# A nanobody against a bacterial YdhG-like protein

The starting design is a nanobody that sits against a largely helical face of a bacterial YdhG-like domain-containing protein, mainly through its long CDR3 loop. Structures and outcomes alike are computed: a model's assessment of the predicted interface, rather than an experiment, settles each comparison.

Target sequence: MTPFESSEVKAVFNQYSPQCKEALLTIRQLIIDTSAELTPHEKLVENLKWNQPTYTAKAGTPIRIGIFEETKIALFFHCQTTLIEQFRELFTDTLVFSKNRAIVMDPTKPLPINDLKLCIQMGLTYHSS

Starting design: EVQLLESGGGEVQPGGSLRLSCAASGFTFSDYEMSWYRQAPGKQREWVSTIDRGGTTYYAESVKGRFTISRDNAKNTLYLQMSSLRAEDTAVYYCAAKILVILSPRWRIFIVFLYWGQGTLVTVKP

Structure prediction before any mutation:
């Protein structure tokens, strides 16, 4: 697991319930690994927005992760992007969405790693040409 | 189909030099960034160096100042000039290409796939 550089972000992860923390740490590592595969020479920015861990690549739009409706977890994307629309078209049968801003998951079930990795890549490269 | 073939590996004394080559085919070489990775026995594959399509180069801290990545777009060939080699540089070295694949033409959705060669072994003798 990649160590935290920010004590503030680490503190937020330590506040999650054990199941949510485990799932969100898995998603955190997937974001970091995906960024390292895409741009190993660029730093991925990890910080907080609205007390949620937030991940931003130079060519991307911010990806936030956190709790959704107390017992679920989510990846959040800016509503002005076309990302959730695109995800719905690509992953209709495998992912659950909320409005134009979130992929929602049950932290007690296996995470859809392959589909999440594609969605993460699309967010990290949203502004690439 | 994308093909990457590394060559130039071998045995070398500490402090020595080697030049690796990677012949590429099946894509427009000049359009994409190219990278070298390496994997030592029992370790995870690690990034070594990248050269983008404009020729800008990037290096891992462990090799900066000792390794030089370059490309010859006319020959579709990627190079890694290694100097001041150390025992910890012993690894299989892999050429890698980041190829854009279209998932949806309607949305212009592109996914990067990282394609790998089969590797070439570099051994720095104790």
């Amino acid at each position: 697991m990649t160590p935290f550089e920010s004590s503030e972000v680490k503190a937020v992860f330590n506040q999650y319930s054990p199941q949510c923390k485990e799932a969100l740490l898995t998603i955190r590592q997937l974001i970091i690994d995906t960024s390292a595969e895409l741009t190993p020479h660029e730093k991925l920015v990890e910080n907080l927005k609205w007390n949620q861990p937030t991940y931003t690549a130079k060519a991307g739009t911010p990806i936030r992760i956190g709790i959704f409706e107390e017992t679920k977890i989510a990846l959040f994307f800016h509503c002005q992007t076309t990302l959730i629309e695109q995800f719905r078209e690509l992953f209709t049968d495998t992912l659950v969405f909320s409005k134009n801003r979130a992929i929602v998951m049950d932290p007690t079930k296996p995470l859809p790693i392959n589909d999440l990795k594609l969605c993460i890549q699309m967010g990290l490269t949203y502004h690439s040409s | 189909e994308v093909q990457l073939l590394e060559s130039g590996g071998g045995e070398v004394q500490p402090g020595g030099s080697l030049r690796l080559s990677c012949a590429a085919s099946g894509f427009t070489f000049s359009d994409y960034e190219m990278s070298w990775y390496r994997q030592a026995p029992g370790k995870q594959r690690e990034w070594v160096s990248t050269i983008d399509r404009g020729g800008t180069t990037y290096y891992a801290e462990s090799v900066k100042g000792r390794f030089t990545i370059s490309r010859d777009n006319a020959k579709n060939t990627l190079y890694l000039q290694m100097s001041s080699l150390r025992a910890e540089d012993t690894a299989v070295y892999y050429c890698a290409a980041k190829i854009l694949v279209i998932l949806s033409p309607r949305w212009r959705i592109f996914i990067v796939f990282l394609y790998w060669g089969q590797g070439t072994l570099v051994t720095v003798k104790p």

Numbering is sequential along each chain, with no antibody scheme applied. The binder's framework Trp47 rests on target Pro40 and His41, and its CDR2 Tyr58 also meets His41. In CDR3, Lys98 and Val112 engage target Leu38, Arg106 and Trp107 gather around target Glu89, and Ile109 and Ile111 cover a patch that includes target Leu90, Leu118 and Met122.

## The CDR loops near target Glu89 and Leu38

Problem 1. What happens when CDR3 takes both p.Ser104Arg and p.Arg106Tyr?

Solution. The pair is expected to reduce affinity. Binder Ser104 originally grazes target Glu89, while Arg106 forms a salt bridge with it. The variant cannot be placed reliably. Tyrosine's lack of a positive charge may matter, but the two mutations are not separated.

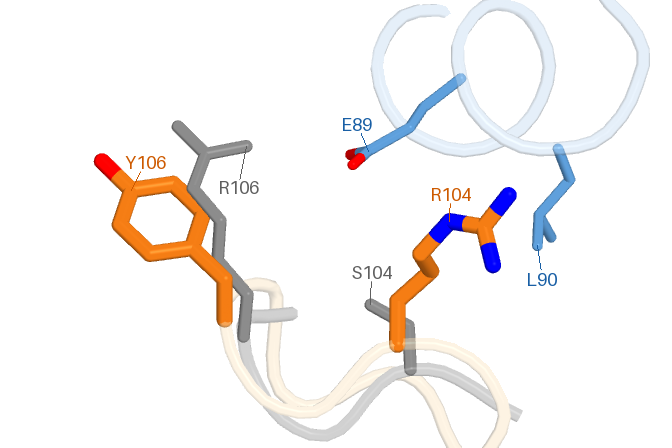
The p.Ser104Arg and p.Arg106Tyr mutations near target Glu89 and Leu90, with old side chains gray, new ones orange and target residues blue. The close-ups each come from a single predicted structure, whose polar contacts are dashed; some don't hold up in repeat predictions, and the text doesn't count them.

Problem 2. How does p.Glu33Phe in CDR1 fare?

Solution. By the model, this variant is far less likely to bind. Binder Glu33 only brushes target Leu38, yet with phenylalanine no dependable pose emerges. A hydrophobic ring might seem to suit a neighbouring leucine, but perhaps it does not fit here.

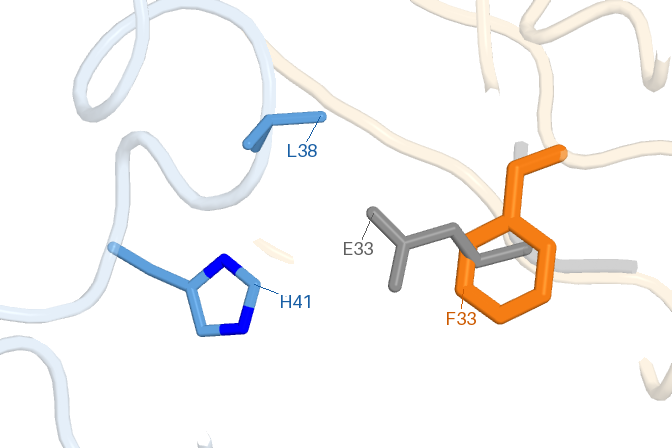
The p.Glu33Phe mutation beside target Leu38 and His41.

Problem 3. What about a smaller, more polar ring at that position, p.Glu33His?

Solution. A large loss of affinity is expected, and the placement is again uncertain. Both rings remove a negative charge and add rigid bulk. Either could matter, since glutamate's faint contact with target Leu38 does not explain the result.

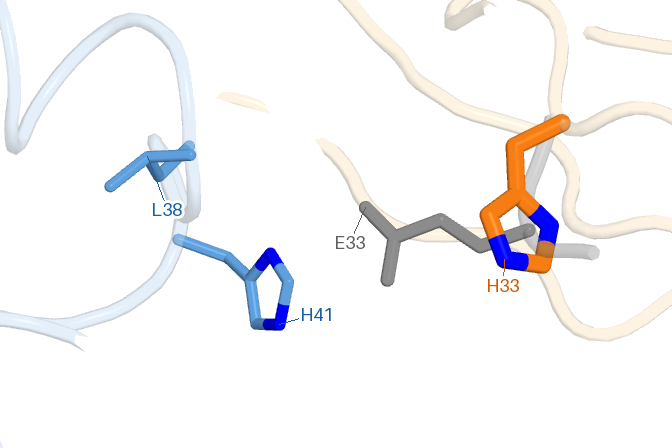
The p.Glu33His mutation beside target Leu38 and His41.

Problem 4. What follows from combining p.Ile109Phe and p.Val112Thr in CDR3?

Solution. The model finds binding less likely. Binder Ile109 originally lies against target Gln86, Leu90 and Met122, and Val112 against target Leu38. With no reliable pose for the variant, crowding by phenylalanine and threonine's poorer match to leucine both remain guesses.

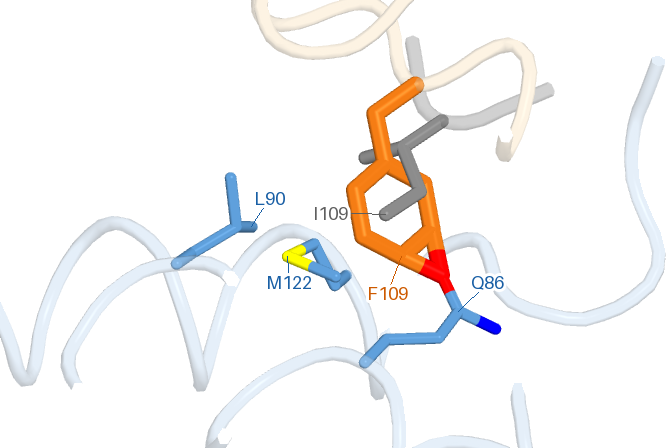
The p.Ile109Phe mutation among target Gln86, Leu90 and Met122.

Problem 5. What is the effect of p.Arg53Asn in CDR2?

Solution. Predicted affinity is about unchanged. Neither residue keeps a steady contact with the target, which suggests this charge contributes little. The starting design remains the best design so far.

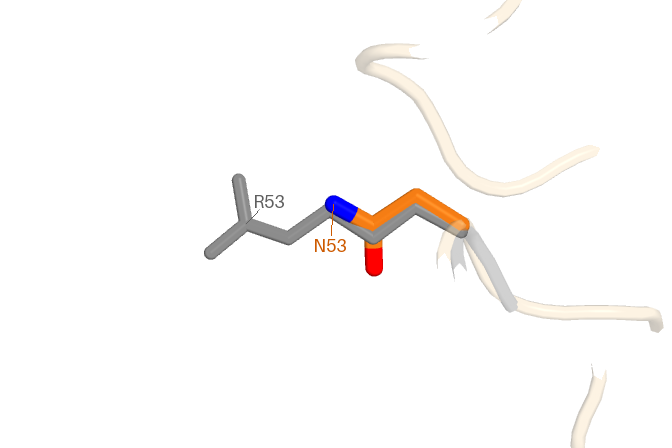
The p.Arg53Asn mutation, with the old binder laid onto the new pose and no target residue near enough to draw.

## CDR3 along the target helices

Problem 6. How does the design respond to p.Trp107Pro in CDR3?

Solution. It becomes far less likely to bind, by the model. Binder Trp107 spreads over target Glu85, Gln86 and Glu89 and hydrogen-bonds to Glu89. Proline offers neither that broad surface nor a hydrogen-bond donor, and it restricts the backbone, which may be why no convincing pose forms.

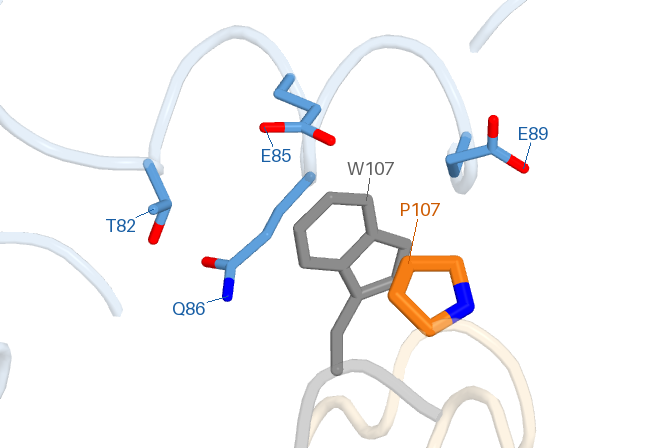
The p.Trp107Pro mutation with target Thr82, Glu85, Gln86 and Glu89.

Problem 7. What do p.Ile109Gly and p.Val112Tyr do together in CDR3?

Solution. They are expected to enhance affinity, and both carry forward. Binder Gly109 gives up most of isoleucine's packing. Tyr112 keeps the contact with target Leu38 and the backbone hydrogen bond to Gln121, while also reaching Thr125. Binder Ser104 and Trp107 gain packing on target Gln86 and Thr82, respectively. Glycine may let the loop settle while tyrosine covers more surface, but neither can take sole credit.

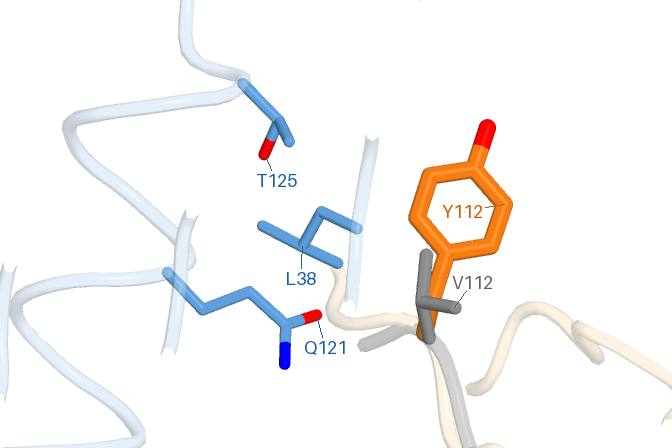
The p.Val112Tyr mutation with target Leu38, Gln121 and Thr125.

Problem 8. In this new background, what does p.Trp107Arg do?

Solution. Binding is less likely, by the model. Tryptophan lies across target Thr82, Glu85, Gln86 and Glu89, whereas arginine holds no lasting contact despite those glutamates. Binder Ser104 also loses its packing on target Gln86. Together with the proline result, this suggests a preference for a broad aromatic face.

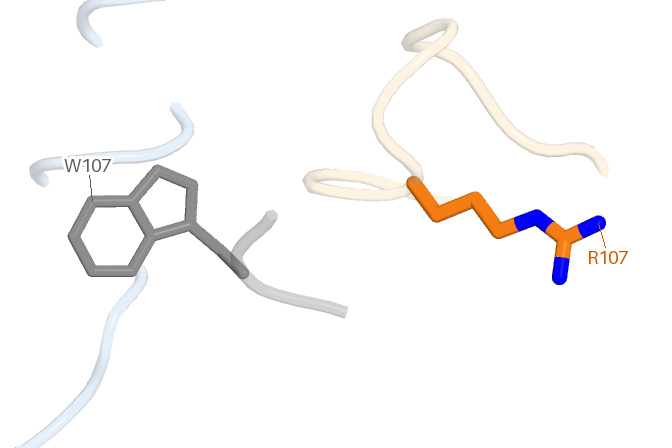
The p.Trp107Arg mutation, with the old binder laid onto the new pose and no target residue close enough to show.

Problem 9. How do the CDR3 mutations p.Gly109Ile and p.Tyr112Asn compare with the best design so far?

Solution. Expected affinity falls. Binder Ile109 regains its original packing, but Asn112 keeps only the backbone hydrogen bond to target Gln121, losing Leu38 and Thr125. Binder Ser104 and Trp107 also lose packing, although Tyr37 gains a hydrogen bond to the backbone of target Glu37. The missing ring, the restored bulk or both could be responsible.

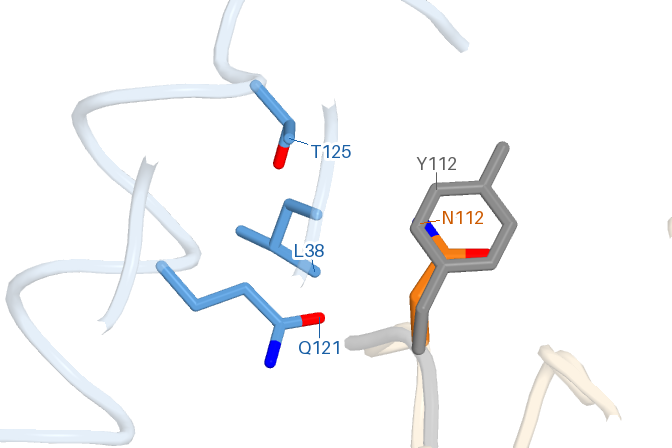
The p.Tyr112Asn mutation with target Leu38, Gln121 and Thr125.

## The helix end at target Glu37 and Leu38

Problem 10. What comes of exchanging one positive residue for another in CDR3, with p.Lys98Arg?

Solution. The design is more likely to bind, by the model, and the mutation is kept. Lysine hydrogen-bonds to the backbone of target Leu38; arginine bonds to the backbones of both Glu37 and Leu38 and rests against Leu38. Its branched tip plausibly suits the free carbonyls at a helix end. The pose also shifts: binder Arg108 engages target Gln86 and Tyr126, and binder Trp107 trades target Thr82 and Glu85 for Leu90.

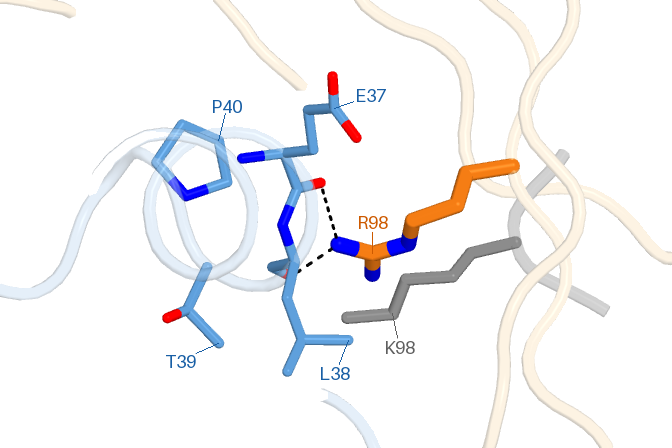
The p.Lys98Arg mutation beside target Glu37, Leu38, Thr39 and Pro40.

Problem 11. What happens with p.Arg98Glu and p.Tyr112Asn, both in CDR3?

Solution. They are expected to reduce affinity sharply, and no trustworthy pose results. Beforehand, binder Arg98 and Tyr112 both engage target Glu37 and Leu38. Glutamate cannot donate arginine's hydrogen bonds and may repel Glu37, while asparagine lacks tyrosine's packing surface. Their separate shares are unknown.

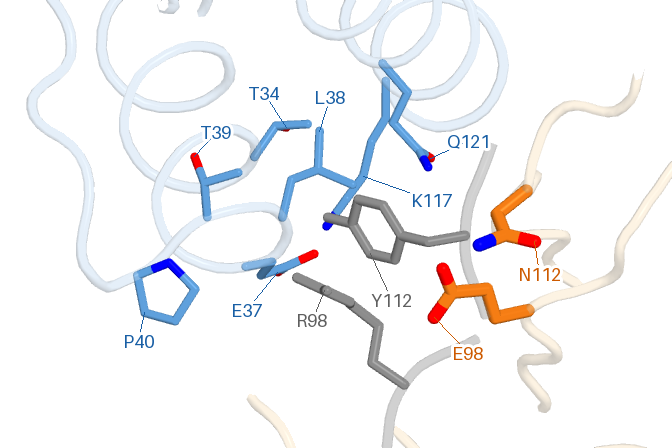
The p.Arg98Glu and p.Tyr112Asn mutations with target residues including Glu37, Leu38, Lys117 and Gln121.

## The target's C-terminal tail and His41 loop

Problem 12. What does p.Ile102Arg in CDR3 do?

Solution. The model rates it far more likely to bind, making this the best design so far. Isoleucine has no steady target contact, whereas arginine just reaches target Ser128 and Ser129. Binder Arg108 also gains a hydrogen bond to target His127. A long, positive side chain may suit this polar chain end, though such modest contacts do not fully explain so large a gain.

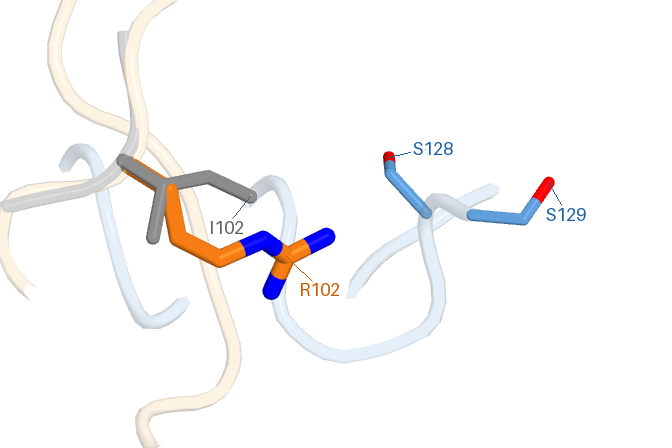
The p.Ile102Arg mutation near target Ser128 and Ser129.

Problem 13. How does p.Arg108Phe in CDR3 fare?

Solution. It is about as likely to bind, by the model, and Arg108 stays. Phenylalanine preserves the backbone hydrogen bond to target Gln86 and the packing against Tyr126, but loses the hydrogen bonds to His127 and the Tyr126 backbone. The shared contacts may be the ones that count.

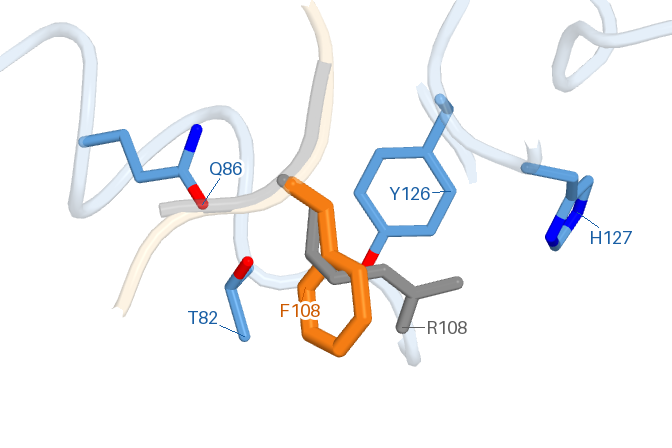
The p.Arg108Phe mutation with target Thr82, Gln86, Tyr126 and His127.

Problem 14. What results from p.Tyr58Gly in CDR2 together with p.Phe110Asn in CDR3?

Solution. Predicted affinity drops steeply. Binder Gly58 loses tyrosine's contact with target His41. Asn110 retains backbone hydrogen bonds to target Met122 and Thr125, but not phenylalanine's packing over Thr125, Ser128 and Ser129. New hydrogen bonds from binder Arg102 to the target's tail apparently cannot offset the removal of both rings.

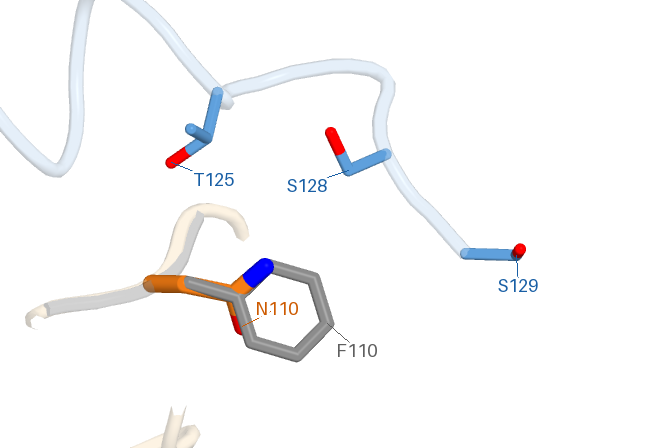
The p.Phe110Asn mutation with target Thr125, Ser128 and Ser129.

Problem 15. What is the effect of adding a methyl group to CDR3 through p.Gly109Ala?

Solution. Binding becomes far less likely, by the model, which cannot settle on a pose. Binder Gly109 lightly touches target Met122, Thr125 and Tyr126. Earlier designs accommodate isoleucine here, so size alone is no explanation. Perhaps the shifted pose leaves less room, or needs a backbone shape that glycine adopts more easily.

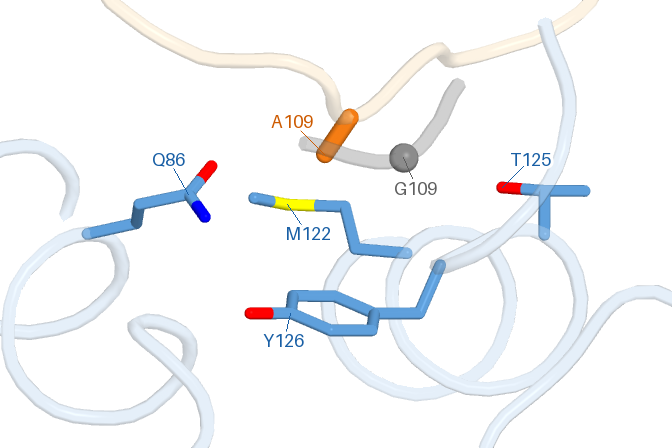
The p.Gly109Ala mutation among target Gln86, Met122, Thr125 and Tyr126.

Problem 16. What does p.Tyr58Thr in CDR2 do on its own?

Solution. It is expected to reduce affinity. Tyrosine lies against target His41, which the shorter threonine scarcely reaches. Binder Ile111 gains contact with target Met122, but the ring against histidine seems to be worth more.

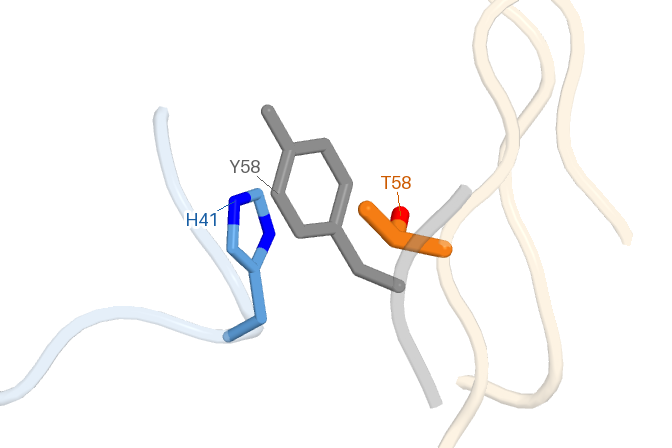
The p.Tyr58Thr mutation beside target His41.

## The whole interface

The best design overall comes from trial 12 and carries p.Lys98Arg, p.Ile102Arg, p.Ile109Gly and p.Val112Tyr. Its interface is confidently predicted, and by the model it is far more likely to bind than the starting design.

Final design: EVQLLESGGGEVQPGGSLRLSCAASGFTFSDYEMSWYRQAPGKQREWVSTIDRGGTTYYAESVKGRFTISRDNAKNTLYLQMSSLRAEDTAVYYCAARILVRLSPRWRGFIYFLYWGQGTLVTVKP

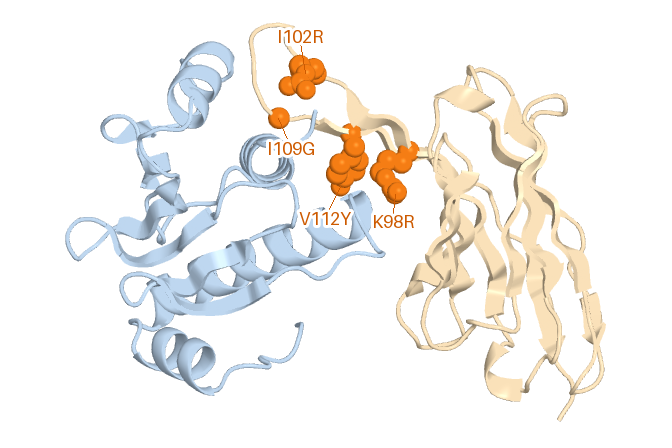
The whole final complex, with the target pale blue, the binder pale orange and side chains that differ from the start as orange spheres.

The predictions favor a binder that spreads aromatic side chains across this face: Trp107 on target Gln86, Glu89 and Leu90, and Tyr58, alongside Trp47, on target His41. Phe110 against the target's tail and Tyr112 against its Glu37, Leu38 and Gln121 also appear useful, although both are varied only in pairs of mutations.

They also favor arginine at binder position 98, to hydrogen-bond to the helix end, and at 102, near the tail, with Arg106 keeping its salt bridge to target Glu89. In the final pose, binder position 109 prefers glycine even to alanine. Binder positions 53 and 108 tolerate the substitutions tried. The changes to avoid, by these predictions, are replacing binder Glu33 with a ring, stripping away the aromatic contacts and, probably, putting a negative charge at binder position 98.